Student: The target is a DUF4352 domain-containing protein from Dysgonomonas.

Target sequence: MRNLLLFFLFPMLFFSCGNNSKSPNEKEQVKSEKTKNEKEKPFKNIHILELGDNLKITGFDIKIESIDIYTELPAIFNNKIYTDGYFVAITFLIKNESSRYRSISSVIDMHVVNSDGLIQKCLDPFSVDVKDEYDNFSVLVIPEGFSKRAYAVFEIPDKSEYYLSFMGDGMRTIASLENFIK

Starting minibinder sequence: MPFSEFRGKDQSVEEQKEILREAFAGFLPDPEPQDVAAELFVHVYRKNNLTPEQIELLGERIVSNLQ

The two are predicted to dock like this:
Amino acid sequence: MRNLLLFFLFPMLFFSCGNNSKSPNEKEQVKSEKTKNEKEKPFKNIHILELGDNLKITGFDIKIESIDIYTELPAIFNNKIYTDGYFVAITFLIKNESSRYRSISSVIDMHVVNSDGLIQKCLDPFSVDVKDEYDNFSVLVIPEGFSKRAYAVFEIPDKSEYYLSFMGDGMRTIASLENFIK
Amino acid sequence: MPFSEFRGKDQSVEEQKEILREAFAGFLPDPEPQDVAAELFVHVYRKNNLTPEQIELLGERIVSNLQ
Repeated sequence: MRNLLLFFLFPMLFFSCGNNSKSPNEKEQVKSEKTKNEKEKPFKNIHILELGDNLKITGFDIKIESIDIYTELPAIFNNKIYTDGYFVAITFLIKNESSRYRSISSVIDMHVVNSDGLIQKCLDPFSVDVKDEYDNFSVLVIPEGFSKRAYAVFEIPDKSEYYLSFMGDGMRTIASLENFIK
Repeated sequence: MPFSEFRGKDQSVEEQKEILREAFAGFLPDPEPQDVAAELFVHVYRKNNLTPEQIELLGERIVSNLQ
């Protein structure tokens, strides 16, 4: 089921670990409702990423280092955060191969989506208490030629089939998460 | 200014960026990093519902990443 339908139905969501319902604009009712049922936009150019491979996109070289599943996580400003489903915690090593300072989240959209292309919730960038060696993907700024480590945490309701999806350079790149979730 | 005092609800994106460029100028000497920091801050702030503590941490982490 490597289906173009799945790959074409992904609407844009806030990328990163930000809560997709938390946009602060004064049109808050619009923003909160936008985040509940979004699908990724359809796209023709789909590339399949094997999770051990490097992804070169928008001047960044991204390698997924780990994917781990939890039902609770340590919180920065609280003791713990909980979910009725599962947390999918992903870490990355990211190199800026472009010629300037770059914010990753301004040029790459990254989501976790289900088999229908529905975008899953991403935790706020400062929700989880991680070690100092990681910054949230959504807040990362990397000097030219440097590498930094990042994390992102997503929330899924069950152990069905999910994908990590990157959008940039007019191309959608996806990686199956089935080997870590099931 | 402490980043936790940043207010964006009634301001345009450009107004927010200008305020934040000035704030980041206190930590980052060069204009390009200041501009990148301000742009990133506004981007994250508008996409999330951050508490004052998270807003302060956002500013601090951006500065740390650019130094």

All structures and binding outcomes here are computed with a model rather than measured.

What happens in the first trial, K47I, in the binder's second helix?

Tutor: The swap is predicted to be deleterious. It trades a flexible, positively charged lysine for a branched hydrophobic side chain. Neither version is placed reliably on the target, so contacts cannot explain the result. The starting design remains the current lead.

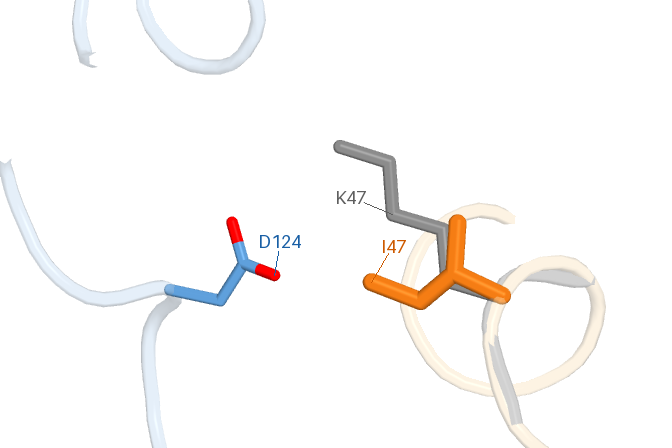
The K47I swap near target Asp124, with the old side chain in gray, the new one in orange and target residues in blue. Each close-up shows one of several predicted models, with close polar atoms joined by dashes; the discussion ignores those that don't recur across predictions.

Student: What about L58A, in the third helix?

Tutor: That variant is inferior by the score and is dropped. Alanine suits a helix but offers much less hydrophobic surface than leucine. With the binding mode uncertain before and after, there is no telling what that surface would touch.

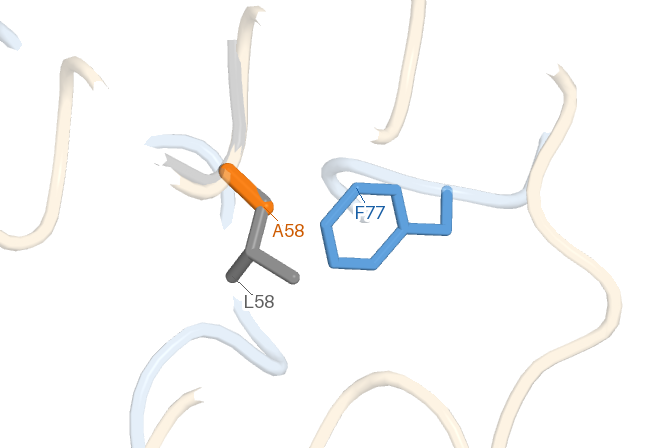
The L58A swap, shown with target Phe77.

Student: How does K47M fare, back in the second helix?

Tutor: It is also predicted to be deleterious, so the current lead stands. Methionine is long and flexible like lysine, but uncharged. Both hydrophobic replacements lose ground, which may mean that this position prefers a polar side chain, though no dependable pose supports the idea.

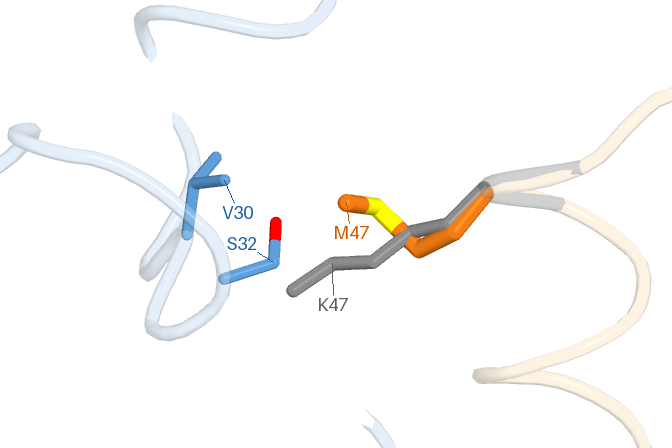
The K47M swap, with target Val30 and Ser32.

Student: The next trial pairs V44E in the second helix with N65H in the third. What is the result?

Tutor: By the score, the pair is inferior, and neither swap is kept. One puts a negative charge in place of a small hydrophobic group, and the other replaces an amide with an imidazole ring. Their effects cannot be separated, and the binder's position is still unresolved.

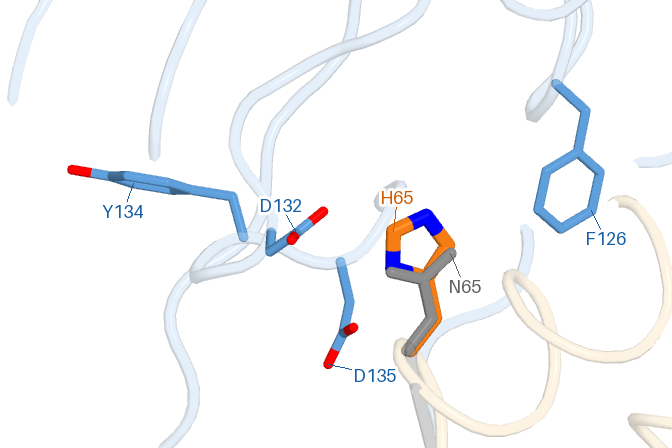
The N65H swap, with target Phe126, Asp132, Tyr134 and Asp135.

Student: And N49D, in the loop between those helices?

Tutor: The prediction is neutral. Aspartate adds a negative charge while keeping roughly the shape of asparagine. Neither design settles into a convincing pose, and the binder keeps Asn49.

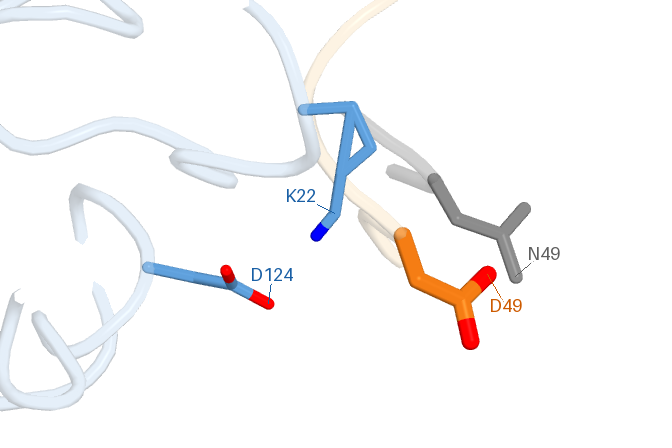
The N49D swap, with target Lys22 and Asp124.

Student: What do E53R and L66F do together in the third helix?

Tutor: They leave the design about level by the score. The first reverses a charge and the second puts an aromatic ring near the binder's C-terminus. There are no trustworthy contacts to compare, and the starting design is still the current lead.

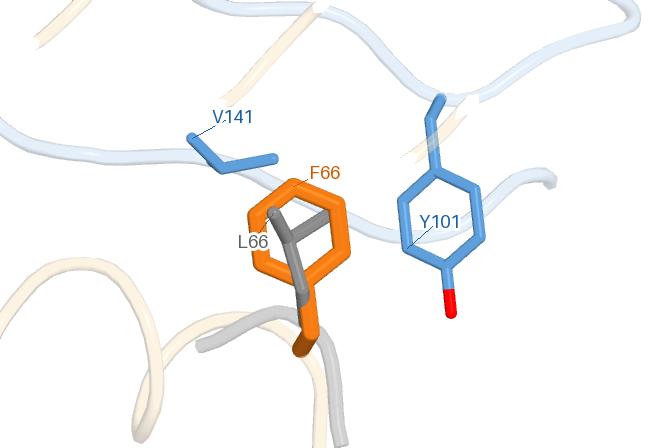
The L66F swap, with target Tyr101 and Val141.

Student: How about H43A, in the second helix?

Tutor: A deleterious effect is predicted, so binder His43 stays. Alanine removes a ring that can both pack and form hydrogen bonds, but the modelled complexes are too uncertain to show whether either ability matters here.

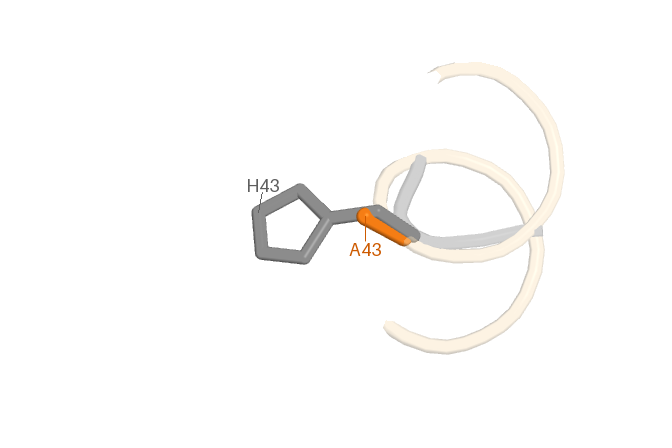
A close-up of the H43A swap on the binder.

Student: What comes of Q54K, in the third helix?

Tutor: It is predicted to be strongly beneficial. With glutamine here the binder has no well-defined placement, and with lysine it gains one. Binder Lys54 lies against target Phe77, Asp124 and Phe126, and forms a salt bridge with that aspartate. Lysine plausibly suits this mixed patch because its hydrocarbon stem can rest on aromatic rings while its charged tip pairs with the acid, something neutral glutamine cannot match. The Q54K design becomes the current lead.

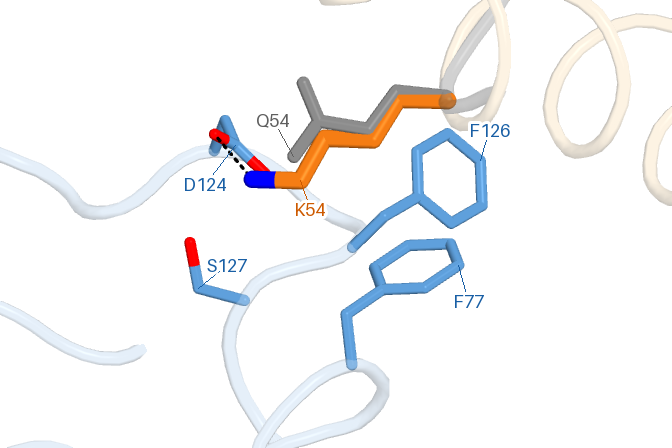
The Q54K swap, with target Phe77, Asp124, Phe126 and Ser127.

Student: On that background, what happens with L57Q and L58A, in the same helix?

Tutor: The variant is far inferior by the score. In the current lead, binder Leu57 rests against target Phe77 and Phe126, and binder Leu58 also meets that Phe126. With one leucine made polar and the other shortened, the pose is no longer reliable. Lost hydrophobic cover for the target's rings is a likely cause, although this trial cannot divide the blame. Both leucines are retained.

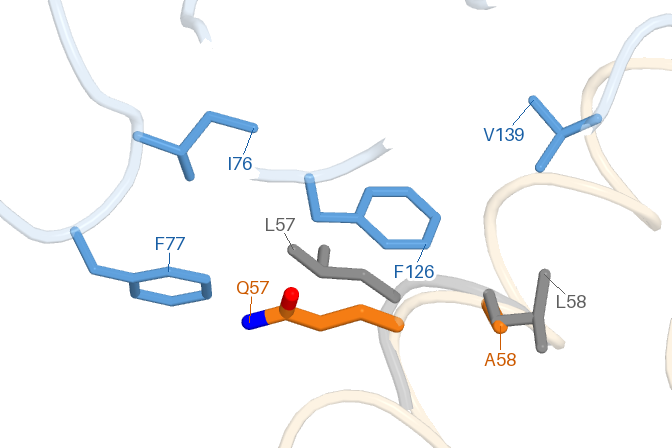
The L57Q and L58A swaps, with target Ile76, Phe77, Phe126 and Val139.

Student: What does P33K do in the second helix?

Tutor: This swap is predicted to be beneficial. Binder Pro33 packs against target Tyr101, and the new lysine does too, while the pose shifts. Because the partner is unchanged, the contacts alone do not explain the gain. A flexible side chain may fit the tyrosine ring better, or removing proline may relax the backbone. P33K joins Q54K in the current lead.

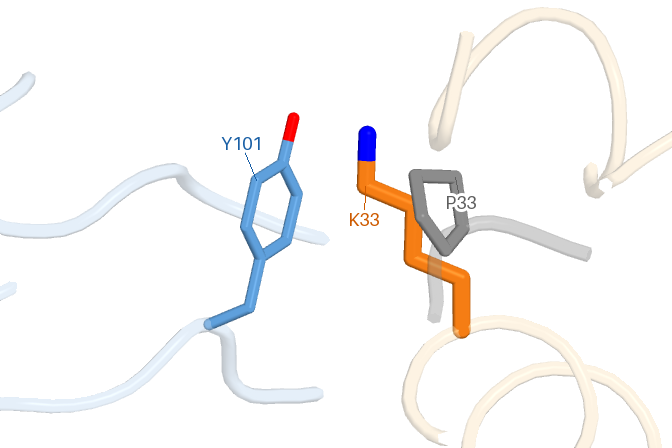
The P33K swap, with target Tyr101.

Student: How does the third helix respond to L58E with R61K?

Tutor: Together they are predicted to be strongly deleterious, and both are discarded. Beforehand, binder Leu58 contacts target Phe126 and binder Arg61 makes a salt bridge with target Asp135. Afterwards, the binder cannot be placed with confidence. Glutamate is a poor substitute for leucine against an aromatic surface, and lysine keeps the positive charge but has less reach and fewer hydrogen-bond donors than arginine. Either change, or both, could be responsible.

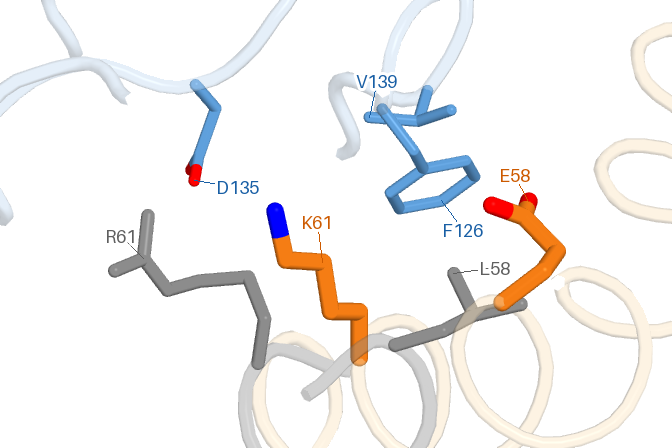
The L58E and R61K swaps, with target Phe126, Asp135 and Val139.

Student: What about L40N, in the second helix?

Tutor: By the score it is far inferior. Binder Leu40 sits against target Ser103 and Val139. In a shifted pose, asparagine still touches target Ser103 and adds a hydrogen bond to it, but meets target Val141 in place of Val139. The new bond apparently does not make up for the leucine's packing, perhaps because an amide pays a price for leaving water. The binder keeps Leu40.

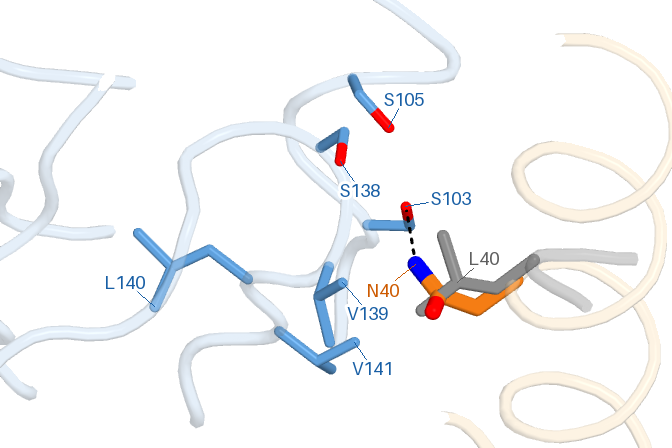
The L40N swap, with target residues including Ser103, Val139 and Val141.

Student: And R46N, further along that helix?

Tutor: It is predicted to be neutral. Binder Arg46 only grazes target Lys34, and asparagine finds no consistent partner. The pose moves, but this side chain seems to contribute little in either form. The current lead is unchanged.

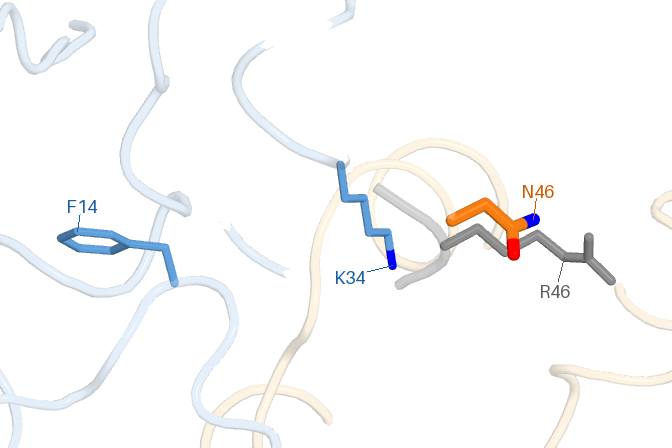
The R46N swap, with target Phe14 and Lys34.

Student: What is the outcome of L58G, in the third helix?

Tutor: The prediction is strongly deleterious, so the swap is set aside. Where binder Leu58 packs against target Phe126, glycine hardly reaches the ring. The pose shifts and new contacts appear: binder Val36 meets target Val141, binder Leu50 meets target Phe126, and binder Lys54 hydrogen-bonds to target Ser127. Meanwhile, the salt bridge from binder Arg61 to target Asp135 is lost.

Glycine may also loosen the helix, but helix-friendly alanine is deleterious here in the starting design too. The simplest inference is that this position needs hydrophobic bulk.

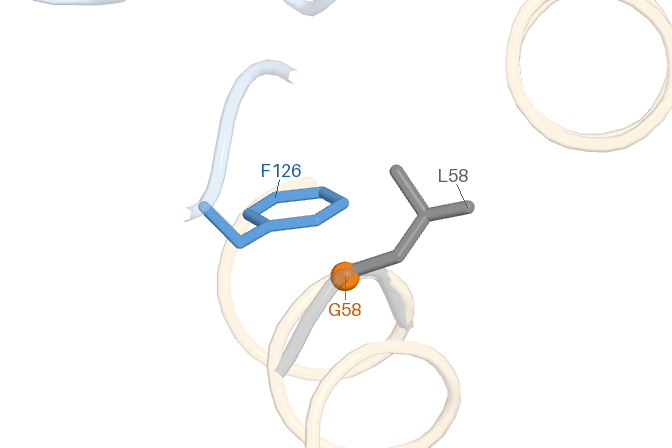
The L58G swap, with target Phe126.

Student: How does K9I fare, in a loop near the binder's N-terminus?

Tutor: It is about equal by the score. Neither lysine nor isoleucine stays in contact with the target, which probably explains why such different side chains are tolerated. Elsewhere, a backbone hydrogen bond appears between binder Asn65 and target Tyr101, with no clear advantage. The swap is not carried forward.

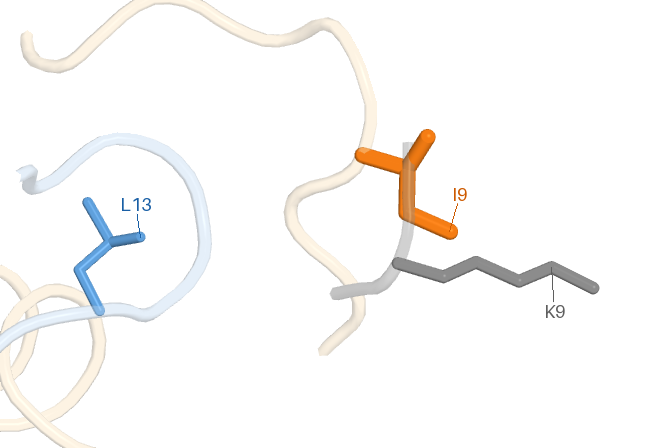
The K9I swap, with target Leu13.

Student: What happens with K47E, at the end of the second helix, and N48F, in the loop after it?

Tutor: The pair is superior by the score, and both swaps enter the current lead. Binder Lys47 only brushes target Lys34 and Asp109, whereas the glutamate lies against target Lys121 and forms a salt bridge with it. Binder Asn48 touches target Asp124, whereas the phenylalanine spreads across target Cys122, Leu123, Asp124, Pro125 and Ser138. Charge pairing and broader packing could each help, but neither swap appears alone, so the credit belongs to the combination.

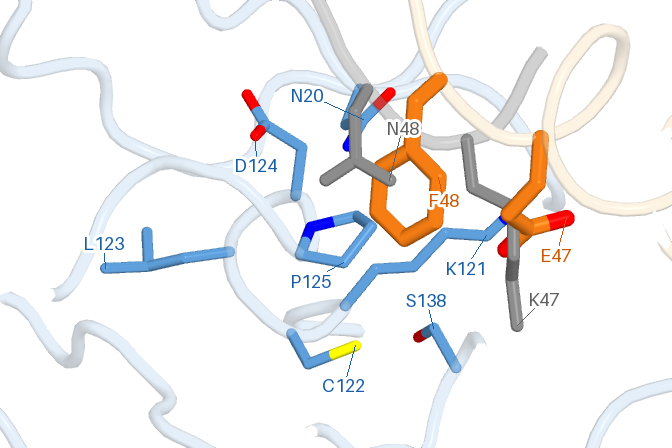
The K47E and N48F swaps, with target residues including Lys121, Cys122, Leu123, Asp124, Pro125 and Ser138.

Student: Which design is best overall?

Tutor: The one carrying P33K, K47E, N48F and Q54K. It is far superior to the start by the score, and its interface is predicted with confidence.

Final binder sequence: MPFSEFRGKDQSVEEQKEILREAFAGFLPDPEKQDVAAELFVHVYREFNLTPEKIELLGERIVSNLQ

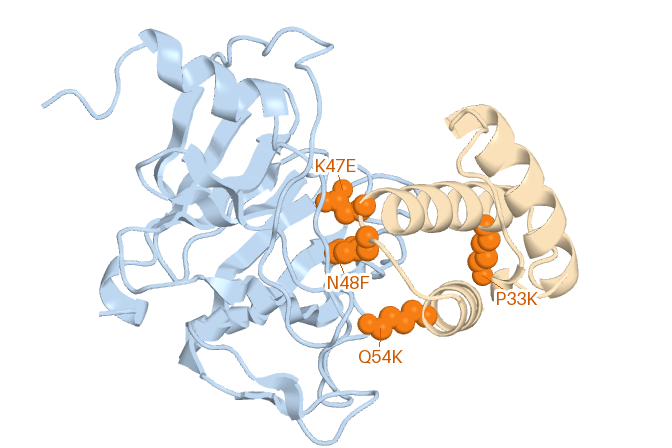
The whole final complex, with the target in pale blue, the binder in pale orange and the side chains changed from the start as orange spheres.

Student: So what does this target want from a binder?

Tutor: The predictions favor hydrophobic packing flanked by complementary charges, supplied by the binder's second and third helices and the loop between them. The clearest preference is for lysine at binder position 54, where it pairs with target Asp124 beside target Phe77 and Phe126. Bulky nonpolar side chains, binder Leu57 and Leu58, cover that aromatic patch, with the more direct evidence for Leu58. Leucine is also favored at binder position 40, against target Ser103 and Val139.

Around this core, the predictions prefer lysine to proline at binder position 33, next to target Tyr101. They also favor, as a pair, an acid at binder position 47 facing target Lys121 and an aromatic ring at binder position 48 over the target loop from Cys122 to Pro125. In the final model, binder Arg61 pairs with target Asp135, binder Asn65 hydrogen-bonds to that aspartate and to the backbone of target Val139, and binder His43 hydrogen-bonds to the backbone of target Ser105. These look worth preserving, though their individual contributions are less certain.

The predictions argue against shrinking the interface leucines or making them polar, even when new hydrogen bonds appear. On the starting background, they also disfavor alanine at binder position 43 and isoleucine or methionine at 47. The swaps at binder positions 9, 46 and 49 make little difference, so the predicted priority is to keep the target's aromatic patch covered and its neighboring charges paired.